Mutating a minibinder against a plant dehydrogenase domain

The starting design is a helical minibinder of 94 residues that lays its first two helices across a helix and neighbouring strands of its target, a UDP-glucose/GDP-mannose dehydrogenase C-terminal domain-containing protein from green plants. Every structure and every effect on binding here comes from computation, not experiment.

Target sequence: MRPLPTSMAGVSRVSPVSFLNAKPSIAIFLLRMVSAMFNTIRNKKIAMLGFAFKKDTGDTRETPAIDVGKGLIEDGAQLAIYDPQVKEDQIAYDMEGMMGNITCYKTAKEALQDAHAVTIMTEWDEFKSYDWKEIYDVMQKPAFVFDGRLILDHDHLREIGFIVYALGKPIDPFIKSAEGA

Starting design: SMSFEDMMVMYFGILGKMNISDDLKSRMYQLLMDIVQEWEDGNGTFTKSSLDSLIEDLEDFQEEAKENEPDYNDDLDDLIDDVIDYLEDIKDAI

A model of the two together, with the target as the first chain:
Amino acid sequence: MRPLPTSMAGVSRVSPVSFLNAKPSIAIFLLRMVSAMFNTIRNKKIAMLGFAFKKDTGDTRETPAIDVGKGLIEDGAQLAIYDPQVKEDQIAYDMEGMMGNITCYKTAKEALQDAHAVTIMTEWDEFKSYDWKEIYDVMQKPAFVFDGRLILDHDHLREIGFIVYALGKPIDPFIKSAEGA
Amino acid sequence: SMSFEDMMVMYFGILGKMNISDDLKSRMYQLLMDIVQEWEDGNGTFTKSSLDSLIEDLEDFQEEAKENEPDYNDDLDDLIDDVIDYLEDIKDAI
């Protein structure tokens, strides 16, 4: 796994901030956990929904999807990408040298078929409208959801059977400050 | 010594190799993920209250699964105990 971007280098335990969606270090940590669970993520299909920096654009500048995707591939995963607007040639440019382990799909459902995990990297509105029970049924079990944009109904996903983590969740400084003394 | 991150990766790996039902694995995985979620929500820290809640959830799962699940085994029981002990150690240190 490659070190975090320079903007994340030297992150102290006091929340120094240079992030857009999810902290790359937490994403890497979560990927290590999934990798340990399967004994390896080598040749496992991991779906990535969203590659753009934000919804309603094809712009990939500063997207955390690049570093997360590279980390998955360096650990041996097969990366399945769906983004409504980012074209495959842009992904090939951003992921230079790694397309042998990437398949870009025209639909999210194709990307999710037989996937062991899904990471939500861009807050596209259509991801909220999917039938997640149907998606669960076509994924490998245990099925993991890493919601990097906090856009899904996590309680509903847990009721379906997904193992859910919410990336980049806002800190509640009032409650945590009062209790964490 | 092992960091929190290293400990959680170790627990995930132990559970992944365990010969128990997918249902038991999924329930325990979510409990482990809840620990990671609480740690991240606290910006790399816990409170005594959050640790009490996590420990209670683990104890409740342990009790219910031990009584009701035919494939509950000593390995899962030992893992739950180890996770609880680790959280208690953290709680004692704050």

The centre of the interface is hydrophobic. Binder Phe4, Met8, Val9, Val36 and Trp39 gather around target Phe29, while the binder's Met33 lies against the target's Met33, Phe144, Ile163 and Tyr165. At the rim, binder Asp6, Glu38 and Asp41 form salt bridges with target Arg32, Lys176 and Lys169, respectively. Each trial mutates the running best, initially this design.

Problem 1. Is predicted binding better after Ser26Thr and Tyr29Phe, or not?

Solution. Not better; it is about unchanged, and neither mutation is kept. In helix 2, binder Thr26 rests on target Ile163, which serine only grazes. Binder Phe29 keeps tyrosine's contacts with target Met37, Pro142 and Ile163, suggesting that the hydroxyl adds little in this pose.

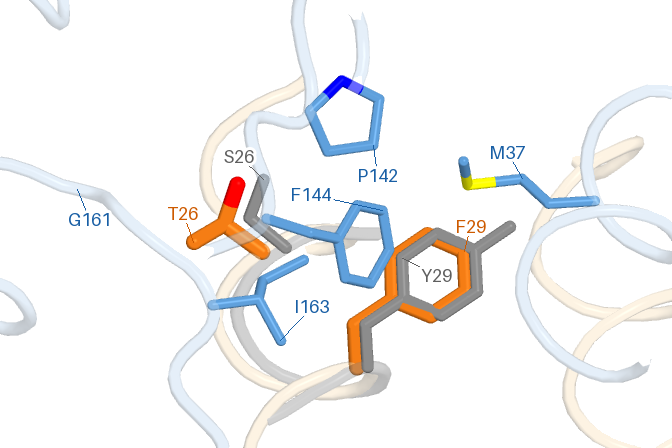
Ser26Thr and Tyr29Phe, with old side chains gray, new ones orange, and target Met37, Pro142 and Ile163 among the residues in blue. In every panel, a dashed line is a polar contact in that particular model; the text follows the consensus of the predictions, so the two can differ.

Problem 2. After Glu40Gln, how well is this binder expected to bind?

Solution. About as well as before, so Glu40 stays. Making this helix 2 residue neutral preserves its contact with target Tyr165 but loses Ile26. The pose shifts and binder Lys17 meets target Asn39, which may compensate.

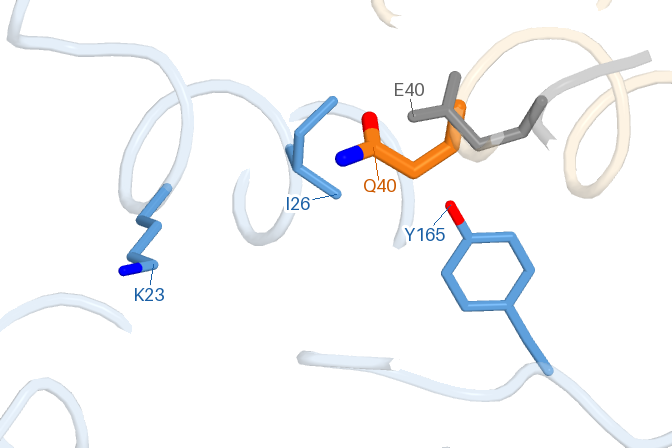
Glu40Gln beside target Lys23, Ile26 and Tyr165.

Problem 3. Would the binder bind better or worse after Phe4Pro and Val36Ser?

Solution. Far worse, by prediction, and both are dropped. Binder Phe4 in helix 1 and Val36 in helix 2 both cover target Phe29, with Val36 also touching target Met33 and Tyr165. The variant cannot be placed reliably. Losing hydrophobic cover is a plausible cause, though neither mutation can be blamed alone.

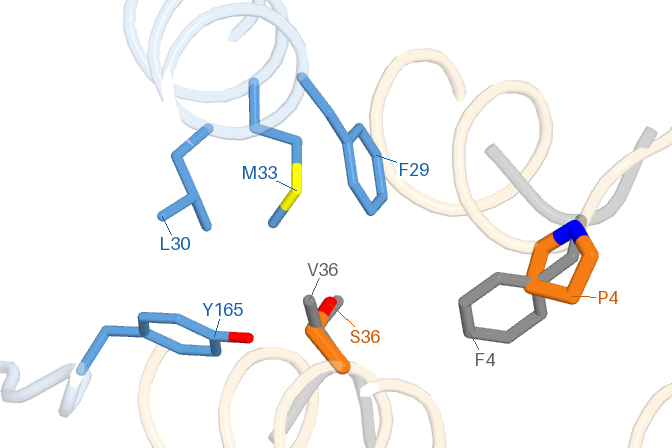
Phe4Pro and Val36Ser laid onto the earlier pose, near target Phe29, Met33 and Tyr165.

Problem 4. Can you tell me whether Glu38Gln improves or worsens binding?

Solution. Neither; the prediction looks neutral, and Glu38 stays. Glutamine gives up this helix 2 position's salt bridge to target Lys176, and the pose shifts. Exposed ion pairs often contribute little because water competes for both charges, which may apply here.

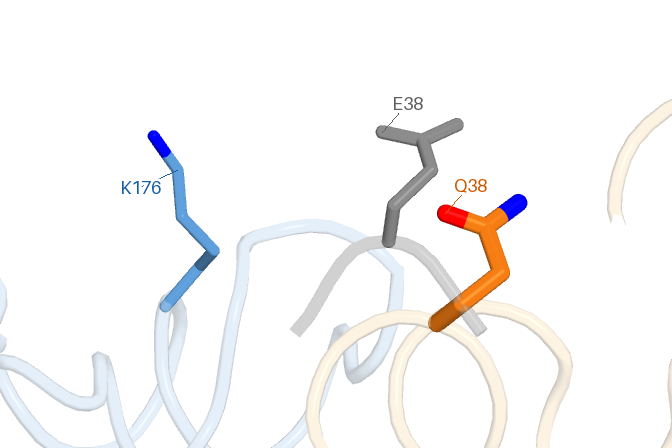
Glu38Gln beside target Lys176.

Problem 5. Does the Gln37Phe variant retain less predicted affinity than the running best?

Solution. Yes, it is predicted to retain less and is set aside. Binder Gln37, in helix 2, lies against target Tyr165 and Ala166 and hydrogen bonds to the Ala166 backbone. Phenylalanine's side chain cannot make that bond, perhaps explaining why no dependable pose emerges.

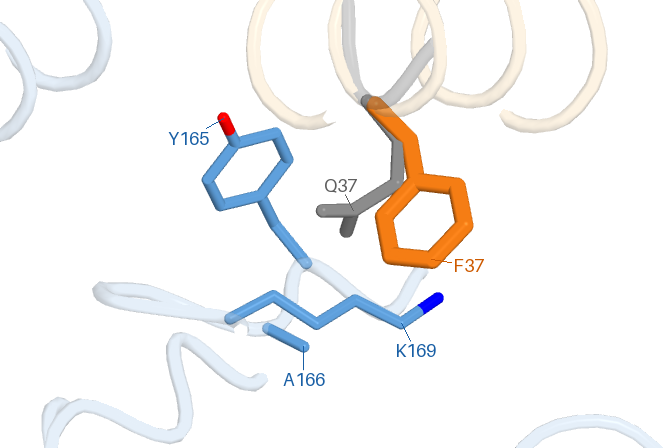
Gln37Phe laid onto the earlier pose, near target Tyr165, Ala166 and Lys169.

Problem 6. What's the verdict on Tyr29Asn?

Solution. Unfavourable, with weaker predicted binding, so tyrosine stays. Its ring lies on target Met37, Pro142 and Ile163. A polar amide probably suits that greasy patch poorly, although the variant's placement is too uncertain to show new contacts.

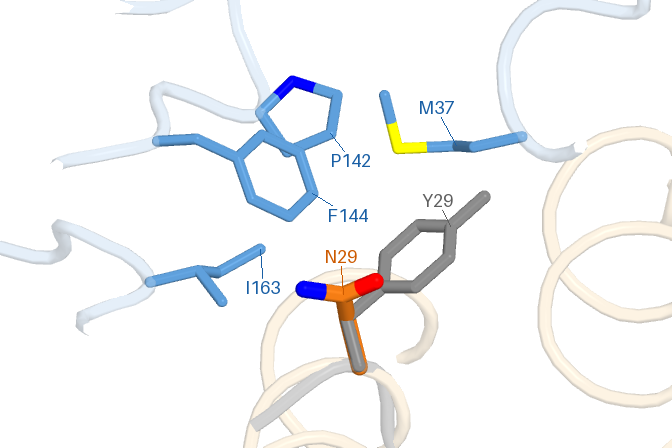
Tyr29Asn laid onto the earlier pose, near target Met37, Pro142 and Ile163.

Problem 7. Is modelled binding better after Asn43Asp, or not?

Solution. Not better; it is much the same, and Asn43 stays. This binder loop residue loses its hydrogen bond to target Lys23, and aspartate finds no lasting partner in the shifted pose. The bond appears dispensable.

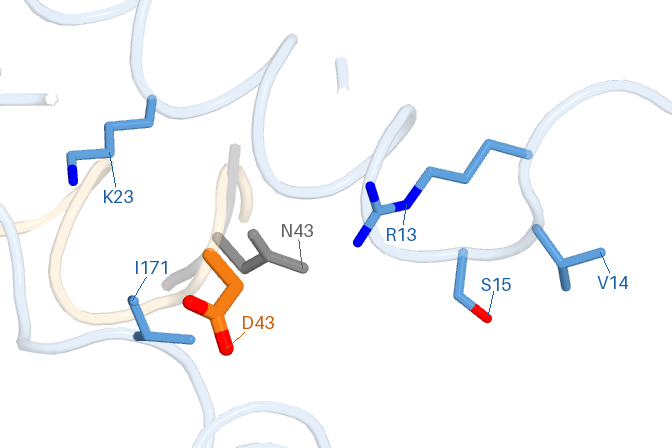
Asn43Asp with target Arg13, Lys23 and Ile171.

Problem 8. After Val36Pro, how well is this binder expected to bind?

Solution. Better than before, and this becomes the running best. Proline often disrupts helices, yet here it keeps valine's contacts with target Phe29, Met33 and Tyr165. As the pose shifts, binder Tyr29 and Glu40 gain hydrogen bonds to the target backbone at Met37 and Gly168, respectively. Binder Phe4 and Val9 leave target Phe29, and binder Gln30 leaves target Ile163. The benefit may come from this reseating.

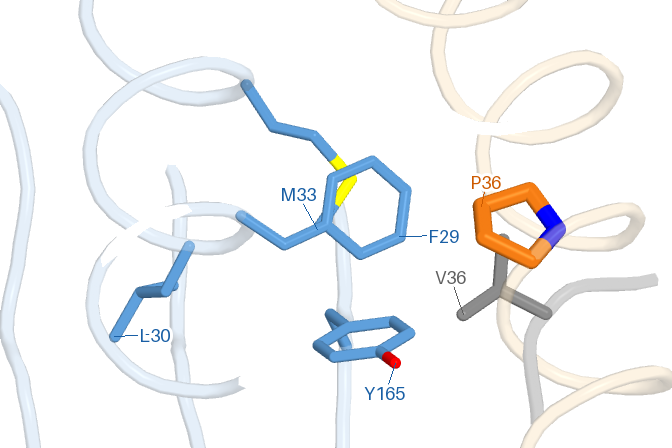
Val36Pro among target Phe29, Leu30, Met33 and Tyr165.

Problem 9. Would the binder bind better or worse after Ser26Trp and Pro36Trp?

Solution. Much worse, as computed, and neither is kept. Binder Ser26 only brushes target Pro142 and Ile163, while binder Pro36 nestles in the hydrophobic centre. With two tryptophans, no trustworthy pose is found. Crowding is a reasonable guess, at either site or both.

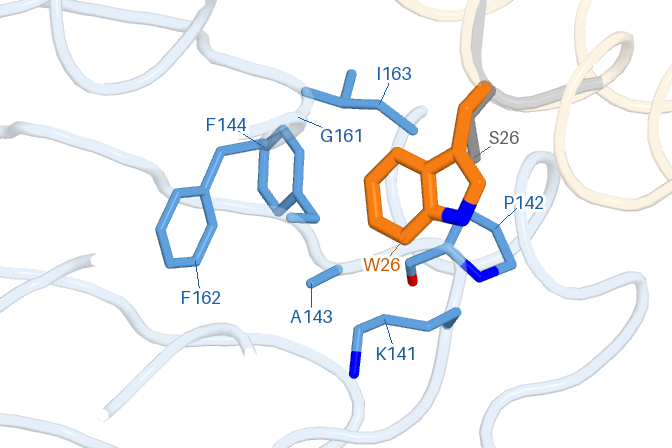
Ser26Trp laid onto the earlier pose, near target Pro142, Gly161 and Ile163.

Problem 10. Can you tell me whether Ser1Asp with Tyr29Ala improves or worsens binding?

Solution. The pair improves predicted binding, and both carry forward. At the binder's tip, Asp1 grazes target Pro5, where serine has no stable contact. Binder Ala29 keeps only target Ile163, giving up Pro142 and Met37, hydrogen bond included. The pose adjusts, bringing binder Leu15 and Lys25 onto target Met37 and binder Phe12 onto target Phe144. A small nonpolar residue may let its neighbours close in without asparagine's polarity, but alanine's share is not isolated.

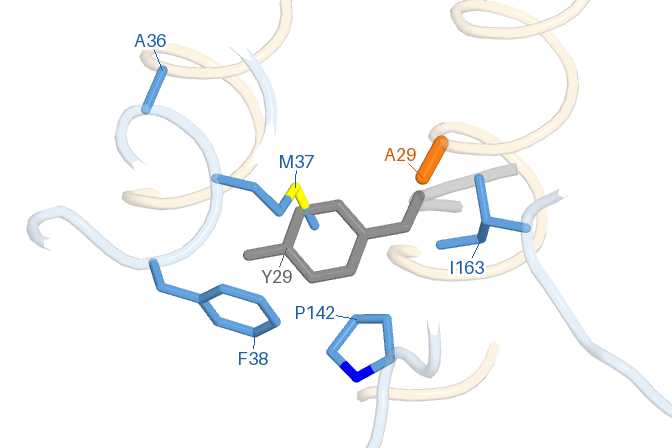
Tyr29Ala near target Met37, Pro142 and Ile163.

Problem 11. Does the variant with Leu15Phe and Pro36Leu retain less predicted affinity than the running best?

Solution. Yes, it is predicted to retain far less, and both are discarded. Binder Phe15, in helix 1, still meets target Met37, and binder Leu36 still meets target Phe29, Met33 and Tyr165. These unchanged partners do not explain the loss. The pose does move, so added bulk may spoil the fit.

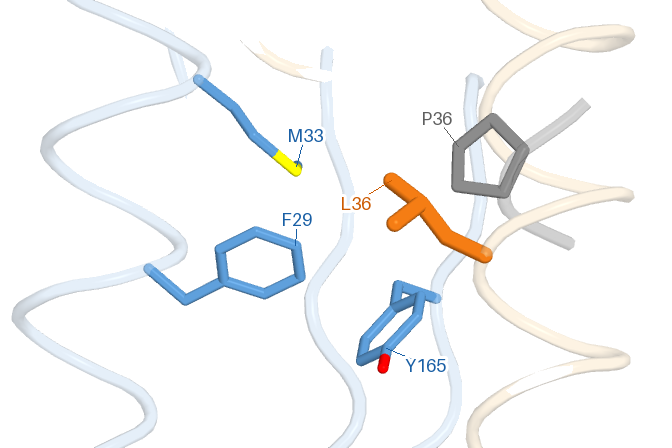
Pro36Leu among target Phe29, Met33 and Tyr165.

Problem 12. What's the verdict on Thr47Ser?

Solution. Neutral. Computed binding is about unchanged, and Thr47 stays. Although the pose shifts, neither side chain in this binder loop holds on to the target, so the lost methyl group seems unimportant.

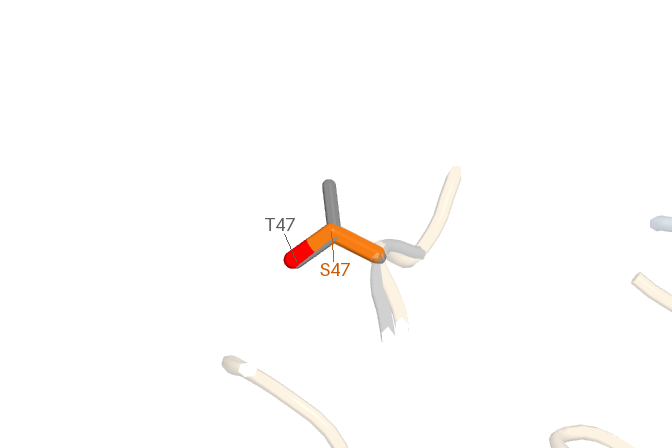
Thr47Ser, with the old binder laid onto the new pose and no target residue close enough to draw.

Problem 13. Is predicted binding better after Gln37Val and Thr45Met, or not?

Solution. Not. It is far worse, and both are dropped. Binder Val37 still touches target Tyr165 but loses Ala166 and its backbone hydrogen bond. In the altered pose, binder Glu40 leaves target Tyr165, while the binder's loop residue Met45 newly reaches target Leu20. Together with Gln37Phe, this points to the glutamine's bond, though methionine may share the blame.

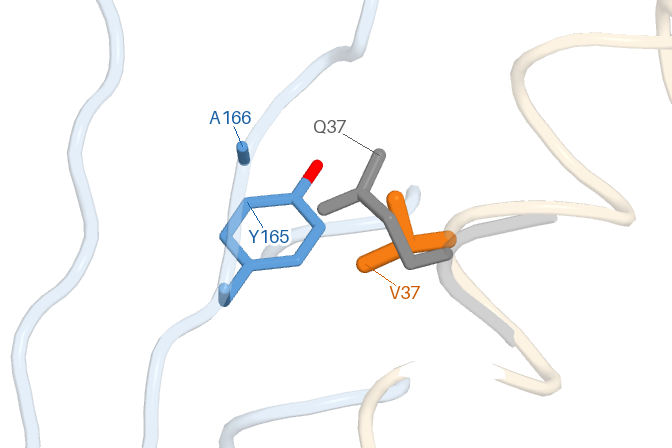
Gln37Val beside target Tyr165 and Ala166, with the old binder laid onto the new pose.

Problem 14. After Thr45Ser, how well is this binder expected to bind?

Solution. About as well as before, so Thr45 remains. The pose moves, but neither small polar residue makes a persistent target contact from this loop.

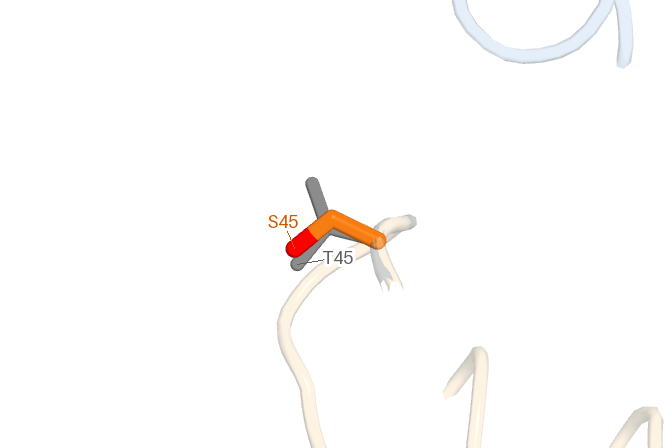
Thr45Ser, with the old binder laid onto the new pose and no target residue near enough to show.

Problem 15. Would the binder bind better or worse after Ser26Thr alone?

Solution. Better, by prediction, and it joins the running best. Binder Thr26 lightly touches target Gly161 as well as Pro142 and Ile163. The pose shifts, and binder Asp34 gains a salt bridge to target Arg158, while binder Gln30 loses its hydrogen bond to the backbone of target Val164. The same mutation is neutral alongside Tyr29Phe in the starting design, so its value probably depends on its surroundings.

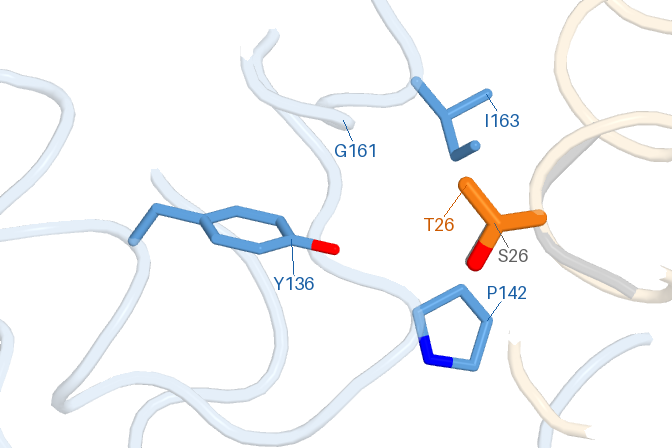
Ser26Thr near target Pro142, Gly161 and Ile163, with the old binder laid onto the new pose.

Problem 16. Can you tell me whether Met7Lys with Lys17Ser improves or worsens binding?

Solution. The pair worsens modelled binding and is left behind. In helix 1, binder Met7 skims target Met8 and binder Lys17 skims target Asn39; neither replacement keeps a contact. Such faint contacts hardly explain the result, though serine's lower helix propensity might contribute.

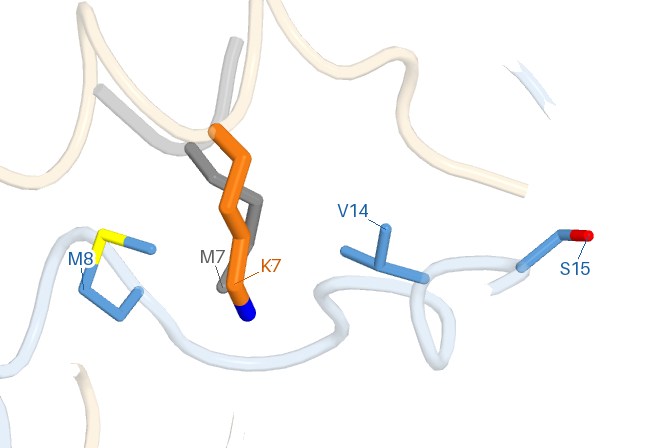
Met7Lys near target Met8, Val14 and Ser15.

Problem 17. Does the Ser50Ala variant retain less predicted affinity than the running best?

Solution. No, it is predicted to hold more, and it is kept. Neither residue at this helix 3 position steadily touches the target, but the pose shifts and binder Asp41 gains a hydrogen bond to the backbone of target Lys169. Alanine favours helices, so the effect may pass indirectly through the binder's fold.

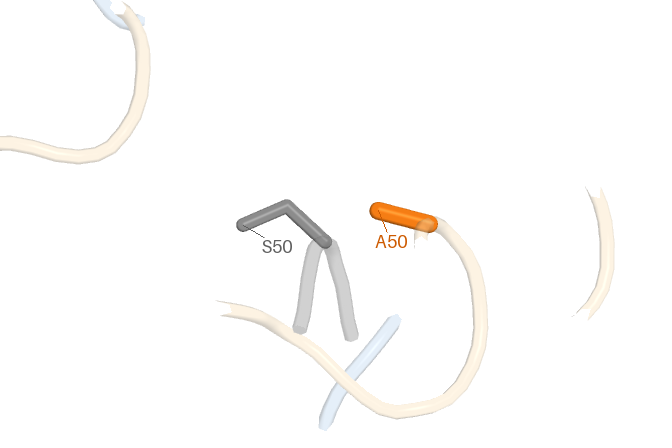
Ser50Ala, with no target residue close enough to draw.

The overall best design carries Ser1Asp, Ser26Thr, Tyr29Ala, Val36Pro and Ser50Ala. It is predicted to bind far better than the start, with a confidently modelled interface.

Final design: DMSFEDMMVMYFGILGKMNISDDLKTRMAQLLMDIPQEWEDGNGTFTKSALDSLIEDLEDFQEEAKENEPDYNDDLDDLIDDVIDYLEDIKDAI

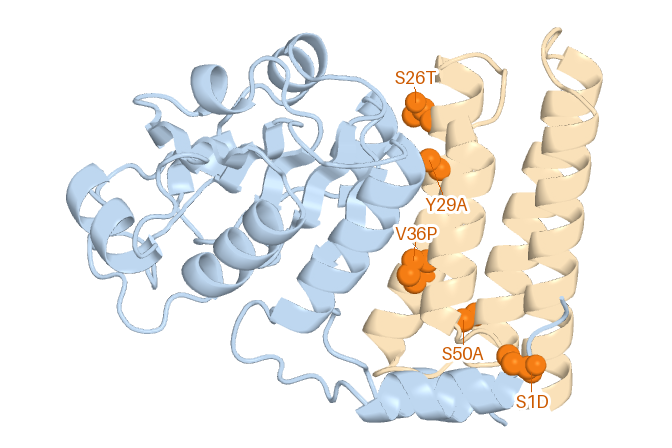
The final complex, with the target pale blue, the binder pale orange and side chains that differ from the start as orange spheres.

What does this target want? The predictions favour hydrophobic cover for target Phe29, Met33, Met37, Phe144, Ile163 and Tyr165, supplied by binder Phe4, Met8, Val9, Phe12, Leu15, Met33, Pro36 and Trp39. Around that centre, they favour glutamine at binder position 37, bonding to the target backbone. The final model also pairs binder Asp6, Asp34, Asp41 and Asp89 with target Arg32, Arg158, Lys169 and Arg2, respectively, though no trial mutates these aspartates.

Compact residues are favoured on the binder: proline at 36, threonine at 26, alanine at 50 and, tested only alongside Asp1, alanine at 29. The predictions argue against replacing Gln37 or putting asparagine at 29. From paired mutations only, they also discourage serine, leucine or tryptophan at 36, proline at 4, aromatic bulk at 15 or 26, and Met7Lys with Lys17Ser.